# Designing a minibinder against Saccharopolyspora GPP34

How does a small protein grip a surface that is both greasy and charged? This site on Golgi phosphoprotein 3 GPP34, from Saccharopolyspora, sets aromatic rings and prolines beside aspartates and an arginine. Covering nonpolar surface is generally favorable, but stripping water from a charge has a cost, and a binder must balance the two.

Target sequence: MELILPEELMLIGRTAAGHEHGSSTRLAVAAGVIGELALQRRIMIDGSYAFVTDPTATRHPLLDKLFGELVQRRTAIRLTSFLREQARLYEMWLNQLIAGGLLRPEAASGSFASTRYVPDPKVRNSVLSRLWYLLNGWAKQDPRTVALAGIVHGSDLGDDLIPFPADRATLAVFGQRDPVGQAIGAVHVEDRSAAAGMPFMVLSVPATPAGCTPLGGC

Starting minibinder, 93 residues: MELTYKIHLKVVDADGVVLFDEIVTVKLGGKNYEEHEITSGDLKINIEVVKNPADPDLIFFKIQVKLNDKTGVAIFSVEKDDFGIHNVEVEIR

In silico complex, binder last:
Amino acid sequence: MELILPEELMLIGRTAAGHEHGSSTRLAVAAGVIGELALQRRIMIDGSYAFVTDPTATRHPLLDKLFGELVQRRTAIRLTSFLREQARLYEMWLNQLIAGGLLRPEAASGSFASTRYVPDPKVRNSVLSRLWYLLNGWAKQDPRTVALAGIVHGSDLGDDLIPFPADRATLAVFGQRDPVGQAIGAVHVEDRSAAAGMPFMVLSVPATPAGCTPLGGC
Amino acid sequence: MELTYKIHLKVVDADGVVLFDEIVTVKLGGKNYEEHEITSGDLKINIEVVKNPADPDLIFFKIQVKLNDKTGVAIFSVEKDDFGIHNVEVEIR
Repeated sequence: MELILPEELMLIGRTAAGHEHGSSTRLAVAAGVIGELALQRRIMIDGSYAFVTDPTATRHPLLDKLFGELVQRRTAIRLTSFLREQARLYEMWLNQLIAGGLLRPEAASGSFASTRYVPDPKVRNSVLSRLWYLLNGWAKQDPRTVALAGIVHGSDLGDDLIPFPADRATLAVFGQRDPVGQAIGAVHVEDRSAAAGMPFMVLSVPATPAGCTPLGGC
Repeated sequence: MELTYKIHLKVVDADGVVLFDEIVTVKLGGKNYEEHEITSGDLKINIEVVKNPADPDLIFFKIQVKLNDKTGVAIFSVEKDDFGIHNVEVEIR
């Protein structure tokens, strides 16, 4: 399969009928860009930052356009900031897949319906099948499919894409190991904190014992 | 309403020896999830069938097969209204 992570996530981030799975798909595709650059060893992720380690072009035209912009920054980049930037470029990936014939626009019928983008069913099912078989221990844990699983979990797409409950639990294990998927969660935390940063009406939290944290012992 | 699907299930080993080759009936009642078990000698077959609310026009199947230490799986979907016979092959290893 010749697709890269943002392209795969564009295809599975919607139903077979072409309806997007909620608002998280934009961040999922953005995480795919970061994940793909890490898979191709162009960046390294350390904590909540990404670092360019190899400025060599990837030979994927759209990815290289976006990567070239990253290379020119010359500094470590916060993953949450990078995710937000890449999410704004979602339509570039959408239009590329339409031009490549992997998404087909369909005019909505009815009085208040938006355009749907119907994915090629064979390609979409191939991506989902890789994910499903990984979660069931029947596929080799290749880095690309492992990265896909982490992003699916981090973008909260698991309930939409993984019909079997035990497999969703396995997906969460992959998500716990994936810093790119975790960065999606960090975006949501930052957004909630920004909204909650209004004066202290939401800061009334029961006291945790002094010297103890929810994550540590006393 | 109860939905009923027919699966032509063929189980083979790594050498291509056919271990099971039958049409099985799989039901999905009013729940969104059902589990079916079939035993054929030492061969154990588990079939999960689920309706995922996110994609209500599809029915999802997971077929897990076990014979001693060998296992196999098939995971797929069908259109909700496709009541024909669905051909599925599972290789165990």

Nothing here comes from an assay; the structures and all effects on binding are a model's predictions. Each variant is made from, and compared with, the best design so far, called the template. Replacements are always in the binder.

## 1. p.Lys62Arg, p.Ala74Gly

Q: On adjacent binder strands, Ala74 grazes target Tyr133, while Lys62 hydrogen-bonds to target Asn136, lies against Phe164 and forms a salt bridge with Asp167. How is predicted binding affected by these replacements?

A: Negatively, by a wide margin. The model cannot place this binder reliably. Arginine keeps the charge, but its broader tip may fit poorly, and glycine may loosen the strand.

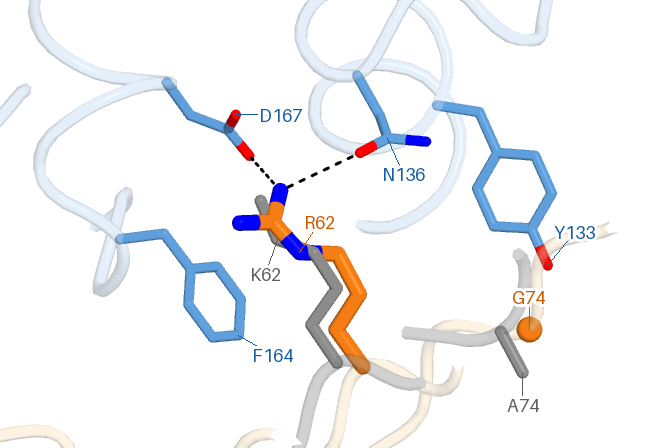
p.Lys62Arg and p.Ala74Gly, with old side chains gray, new ones orange, and target Tyr133, Asn136, Phe164 and Asp167 blue. Here and below, any dashes link polar atoms that lie close in one sampled model; only those that persist from model to model count as bonds in the text.

## 2. p.Asp55Val, p.Phe61Val

Q: Binder loop residue Asp55 brushes target Thr15, Ala16 and Arg124, and strand residue Phe61 hardly reaches target Phe164. Do two valines confer improved recognition?

A: No, predicted recognition worsens greatly, and no dependable complex emerges. Losing a charge near target Arg124 may matter, as may losing a ring that could support the binder's fold.

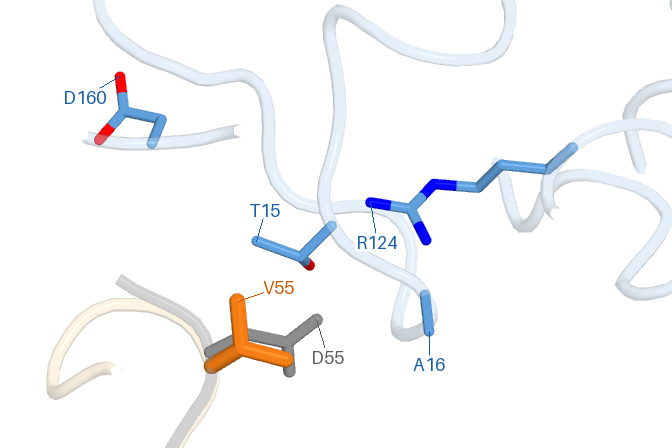
p.Asp55Val, overlaid on the template's pose, with target Thr15, Ala16, Arg124 and Asp160.

## 3. p.Asp55Ser, p.Lys62Glu, p.Thr71Ile, p.Ala74Phe

Q: Binder Lys62 pairs with target Asp167, strand residue Thr71 rests on target Trp138, and binder Asp55 and Ala74 make only glancing contacts. Is this variant affinity-enhancing, affinity-reducing or neutral?

A: Strongly affinity-reducing, the model predicts. The binder shifts: Ser55 hydrogen-bonds to target Asp159 and Asp160, Glu62 meets target Trp132, Phe74 meets target Asn125, and Ile71 has no lasting partner. Binder Ile75 loses its backbone hydrogen bond to target Tyr133. Charge reversal beside Asp167 is a plausible cause, though it is not isolated.

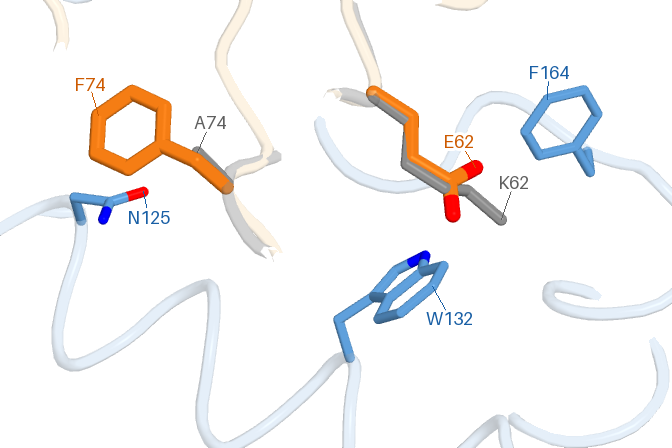
p.Lys62Glu and p.Ala74Phe with target Asn125, Trp132 and Phe164, the template overlaid on the variant's pose.

## 4. p.Lys62Thr, p.Phe76Leu

Q: Binder Lys62 links target Asn136, Phe164 and Asp167, while strand residue Phe76 skims target Trp132. How is binding affected by shrinking both?

A: Very negatively, in the prediction. No convincing arrangement is found. Threonine is uncharged and probably too short to stand in for lysine, although Leu76 may share the blame.

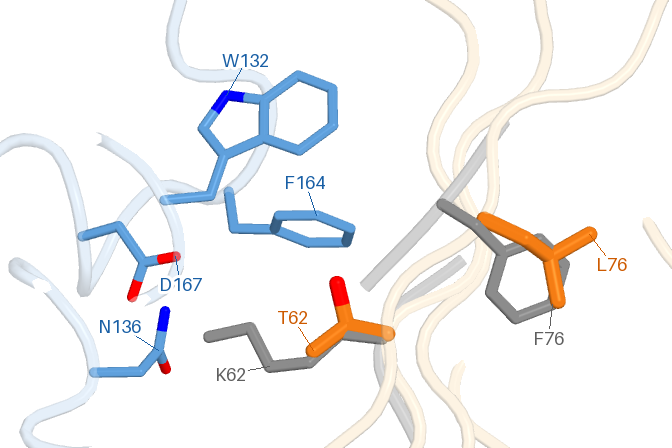
p.Lys62Thr and p.Phe76Leu, overlaid on the template's pose, with target Trp132, Asn136, Phe164 and Asp167.

## 5. p.Val50Phe, p.Phe61Trp

Q: Binder strand residue Val50 sits against target Pro163 and Phe164, and binder Phe61 grazes the latter. Do larger, aromatic side chains improve recognition?

A: No, predicted recognition worsens. Both keep the same partners, while binder Asp55 settles against target Thr15 and binder Leu58 against target Ala16. These contacts do not explain the loss.

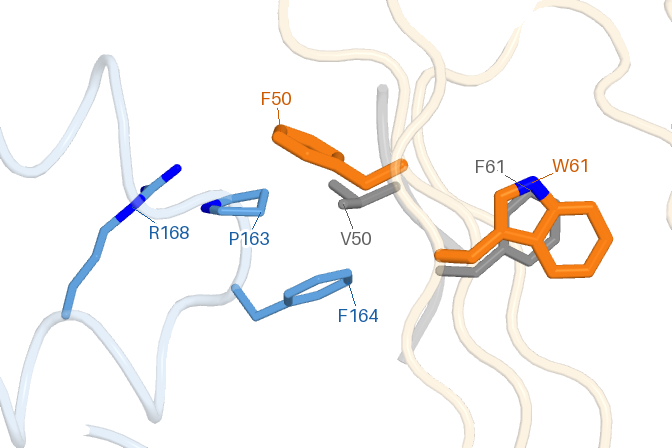
p.Val50Phe and p.Phe61Trp with target Pro163, Phe164 and Arg168.

## 6. p.Ala54Thr, p.Gly72Tyr, p.Ile75Pro, p.Arg93Leu

Q: Binder loop residue Ala54 touches target Asp160. On the strands, Ile75 lies against target Trp132, Tyr133 and Asn136, Arg93 hydrogen-bonds to the backbone of target Trp138, and Gly72 brushes that tryptophan. How should this variant be classified?

A: As sharply affinity-reducing in the model, which finds no trustworthy placement. Proline is a natural suspect, since it distorts strands and could break the backbone hydrogen bond to target Tyr133, but any of the replacements may contribute.

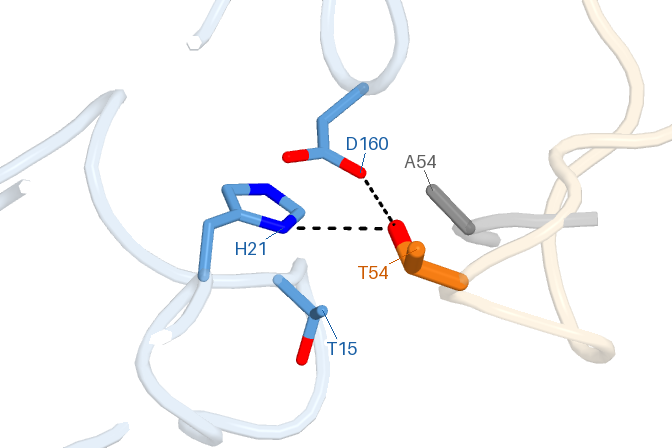
p.Ala54Thr with target Thr15, His21 and Asp160.

## 7. p.Lys6Leu, p.Asn52Met

Q: Binder loop residue Asn52 hydrogen-bonds to the backbone of target Asp159 and Asp160. Lys6, on the binder's first strand, has no regular target partner. How is binding affected by making both nonpolar?

A: Positively, with a large predicted gain, and this becomes the template. Met52 lies along target Asp160, Leu161 and Pro163, while Leu6 stays out of contact. The flexible methionine probably gains more by burying surface than asparagine does from hydrogen bonds that water can also supply, though an indirect effect of Leu6 remains possible.

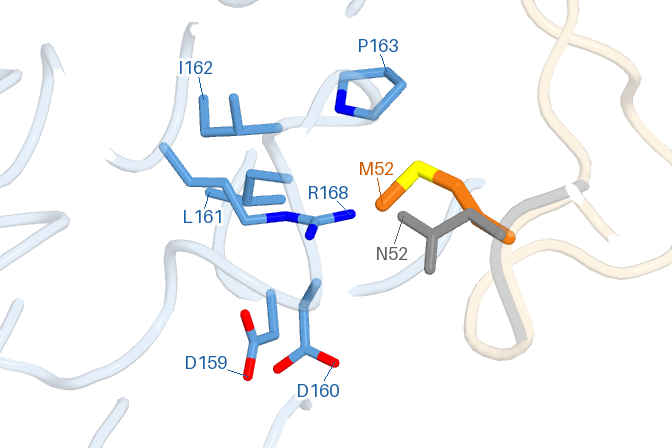
p.Asn52Met with target Asp159, Asp160, Leu161, Ile162 and Pro163.

## 8. p.Val50Arg, p.Glu91Ile

Q: Binder Val50 covers target Pro163 and Phe164, and strand residue Glu91 just reaches target Trp138. Do these replacements confer improved recognition?

A: No; predicted recognition is essentially unaffected, so the template stays. Arg50 keeps both partners and hydrogen-bonds to the Pro163 backbone, binder Tyr33 meets target Phe164, and Ile91 makes no lasting contact. Repulsion between Arg50 and nearby target Arg168 may cancel the gains.

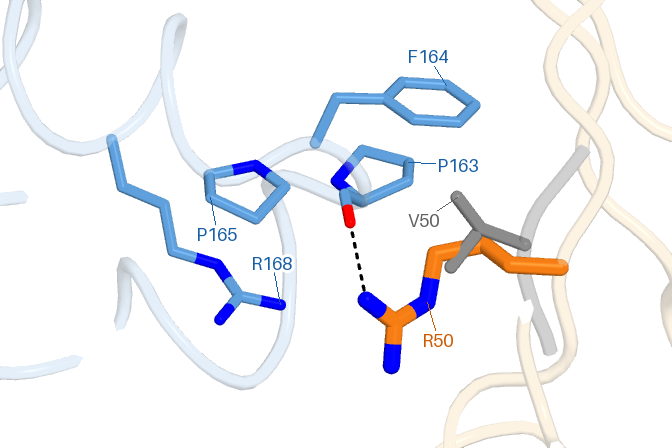
p.Val50Arg with target Pro163, Phe164, Pro165 and Arg168.

## 9. p.Phe60Tyr, p.Glu91His

Q: Binder strand residue Phe60 nestles against target Trp132 and Pro163, while binder Glu91 skims target Trp138. Is this variant affinity-enhancing, affinity-reducing or neutral?

A: Neutral, by prediction, and it is not carried forward. Both new residues reproduce the old contacts, suggesting that position 60 has room for a hydroxyl on its ring.

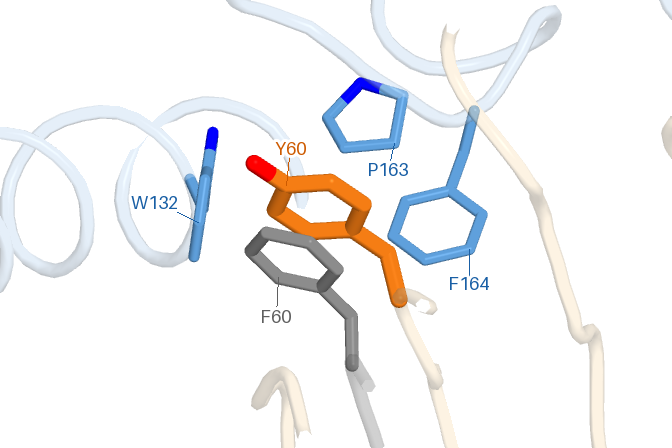
p.Phe60Tyr with target Trp132, Pro163 and Phe164.

## 10. p.Asp55Met, p.Thr71Met, p.Val73Leu, p.Ile75Thr

Q: In this template, binder Asp55 forms a salt bridge with target Arg124 and hydrogen-bonds to the backbone of target Ala16. Binder Val73 and Ile75 together cover target Trp132, Tyr133 and Trp138, with binder Thr71 at the fringe. How is binding affected by replacing all four?

A: Negatively; the predicted loss is large, and the binder's position becomes uncertain. Met55 cannot form the salt bridge, and Thr75 would bring a hydroxyl to an aromatic patch. Either could be costly.

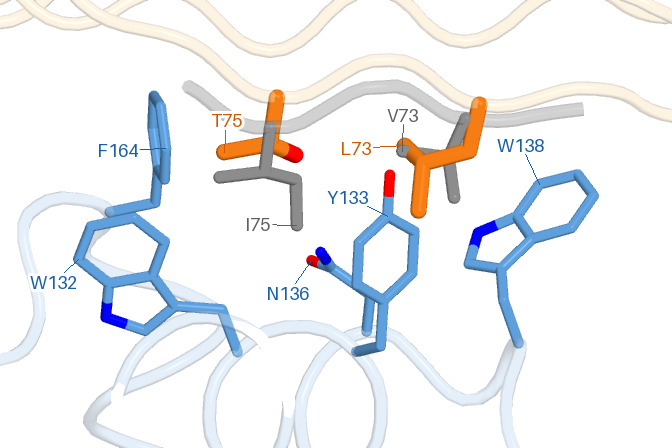
p.Ile75Thr and p.Val73Leu with target Trp132, Tyr133, Asn136 and Trp138.

## 11. p.Val50Thr, p.Phe60Leu, p.Ile75Leu, p.Glu91His

Q: Binder Val50 and Phe60 share target Pro163, binder Ile75 makes a backbone hydrogen bond to target Tyr133, and binder Glu91 grazes target Trp138. Do these replacements improve recognition?

A: No, computed recognition is far worse. Thr50 and Leu60 still touch Pro163, and His91 has no steady partner. Leu75 reaches Trp138 but loses the backbone bond and its contact with target Asn136, while binder Val73 leaves Tyr133. A poorly seated strand may be the reason.

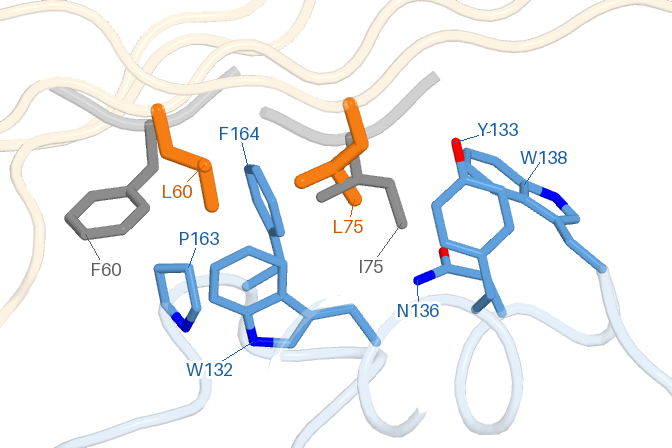
p.Ile75Leu and p.Phe60Leu with target Trp132, Tyr133, Trp138, Pro163 and Phe164.

## 12. p.Glu35Thr, p.Met52Lys, p.Ala54Ser, p.Ile75Val

Q: Binder Met52 covers target Asp160, Leu161 and Pro163, and binder Ile75 covers target Trp132, Tyr133 and Asn136. The binder's Ala54 makes faint contacts, and its strand residue Glu35 none that last. Which class fits this variant?

A: Affinity-reducing, with a steep predicted drop. Lys52 hydrogen-bonds to the backbone of target Asp159 and Asp160 but leaves Leu161. Val75 keeps its backbone bond, yet trades packing against Tyr133 and Asn136 for target Phe164. Thr35 and Ser54 add little, and binder Asp55 loses its bond to target Ala16. Poorer nonpolar fit is a likely explanation.

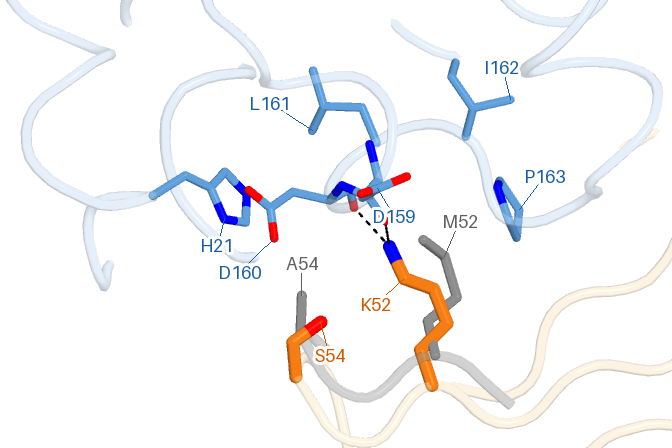
p.Met52Lys and p.Ala54Ser with target His21, Asp159, Asp160, Leu161 and Pro163.

## 13. p.Tyr33Phe, p.Val50Ile

Q: Binder strand residue Tyr33 leans on target Pro165, and binder Val50 on target Pro163 and Phe164. How is predicted binding affected by these replacements?

A: It isn't, really, and the template stays. Ile50 keeps valine's partners while Phe33 lets go of Pro165, so that contact appears dispensable.

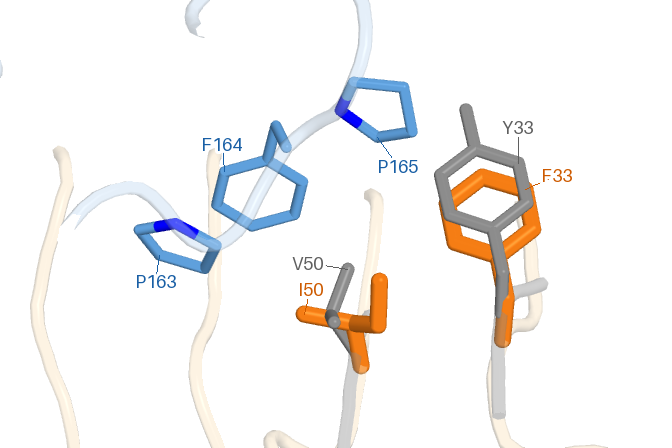
p.Val50Ile and p.Tyr33Phe with target Pro163, Phe164 and Pro165.

## 14. p.Val50Met, p.Met52Asp, p.Val73Ile, p.Ala74Ser

Q: Binder Val50 and Met52 both touch target Pro163. Binder Val73 rests on target Tyr133 and Trp138, and binder Ala74 brushes that tyrosine. Do these replacements confer improved recognition?

A: No, modelled recognition worsens severely, leaving no credible complex. Asp52 would put a negative charge near target Asp159 and Asp160 while giving up methionine's packing, which may account for much of the loss.

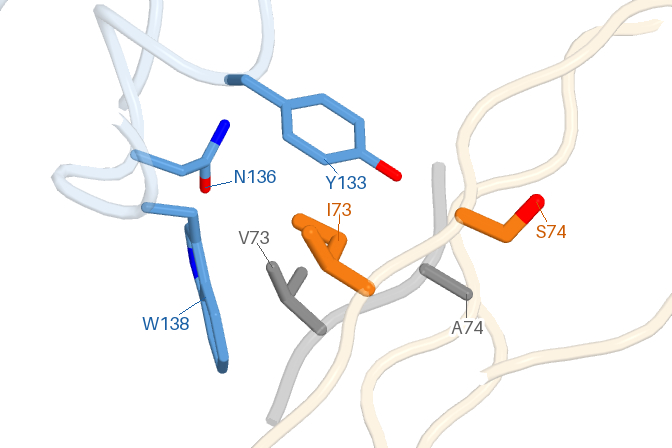
p.Val73Ile and p.Ala74Ser with target Tyr133, Asn136 and Trp138.

## 15. p.Val50Leu, p.Met52Leu, p.Asp55Glu, p.Val73Ile

Q: Binder Val50 and Met52 meet target Pro163, binder Asp55 pairs with target Arg124, and binder Val73 contacts target Tyr133 and Trp138. Is this variant affinity-enhancing, affinity-reducing or neutral?

A: It is predicted to be strongly affinity-reducing, with no reliable structure to show why. Every replacement preserves chemical class, so shape may be at fault. Branched leucine might not fit where methionine does, and Ile73 also appears in variant 14.

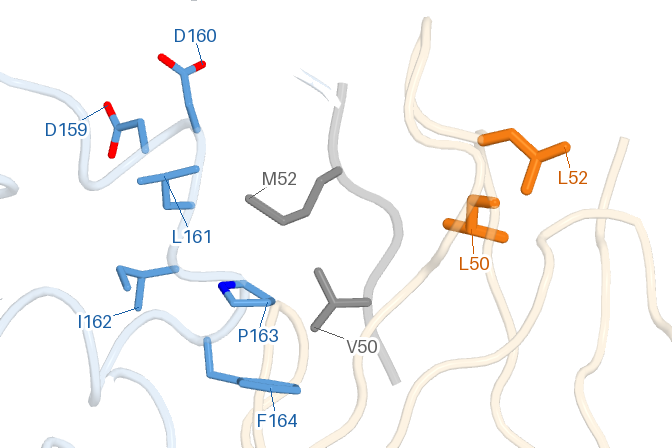
p.Met52Leu and p.Val50Leu, overlaid on the template's pose, with target Asp159 through Phe164.

## 16. p.Glu48Leu, p.Ala54Ser, p.Asp55Glu, p.Gln64Asn

Q: On the binder's strands, Glu48 lies against target Phe164 and Gln64 skims target Asn136. In its loop, Ala54 grazes target Thr15, His21 and Asp160, while Asp55 holds target Ala16 and Arg124. How is binding affected by these replacements?

A: Positively, the model predicts, and this becomes the template. Leu48 offers Phe164 a nonpolar partner, Ser54 hydrogen-bonds to the Asp160 backbone, and Glu55 keeps aspartate's bonds while pressing against Thr15. Asn64 has no lasting contact. Better matched chemistry probably helps, but no single replacement can claim the credit, and Ser54 and Glu55 each also occur in a losing variant.

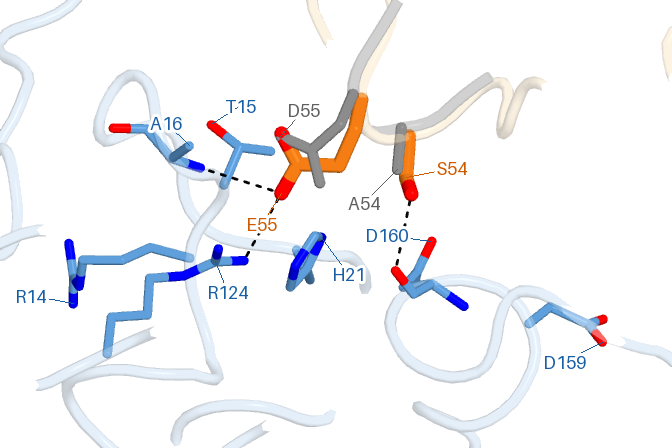
p.Asp55Glu and p.Ala54Ser with target Thr15, Ala16, His21, Arg124 and Asp160.

## 17. p.Lys62Ile, p.Glu91Pro

Q: Binder Lys62 still engages target Asn136, Phe164 and Asp167, and binder Glu91 brushes target Trp138. Do these replacements improve recognition?

A: No, predicted recognition worsens greatly. The binder moves, bringing Ile62 against target Trp132 and Tyr133. Binder Met52 loses target Asp160 and Ile162, and binder Phe60 loses target Pro163. Lysine's polar bonds may hold the interface in register, though Pro91 could also disturb its own strand.

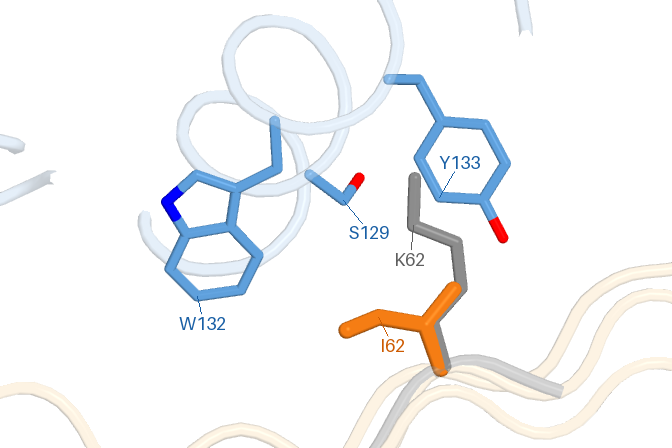
p.Lys62Ile with target Ser129, Trp132 and Tyr133, the template overlaid on the variant's pose.

## What this target wants

The best design is variant 16, predicted to bind far better than the start, with a confidently modelled interface. It carries p.Lys6Leu, p.Glu48Leu, p.Asn52Met, p.Ala54Ser, p.Asp55Glu and p.Gln64Asn.

Final sequence: MELTYLIHLKVVDADGVVLFDEIVTVKLGGKNYEEHEITSGDLKINILVVKMPSEPDLIFFKINVKLNDKTGVAIFSVEKDDFGIHNVEVEIR

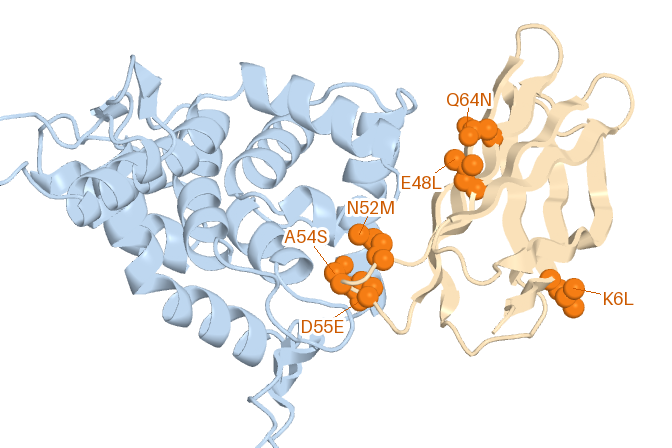
The final complex, with the target pale blue, the binder pale orange and side chains that differ from the start as orange spheres.

The predictions favor nonpolar cover for the target stretch from Asp160 to Phe164, supplied by binder Leu48, Val50, Met52 and Phe60. Isoleucine or arginine at 50 and tyrosine at 60 appear tolerated. For the aromatic patch of target Trp132, Tyr133 and Trp138, they favor binder Val73 and Ile75, with the backbone hydrogen bond from 75 intact and Arg93 alongside.

They also favor well placed polar partners: binder Lys62 for target Asn136 and Asp167, an acidic side chain at 55 for target Ala16 and Arg124, and a small residue at 54, where serine can reach the backbone of target Asp160.

Because replacements always come in groups here, the cautions are inferences. The predictions argue against replacing binder Lys62, Ile75, Val73 or Phe61, even with close relatives, against charged or branched substitutes for Met52, and against proline in the strands.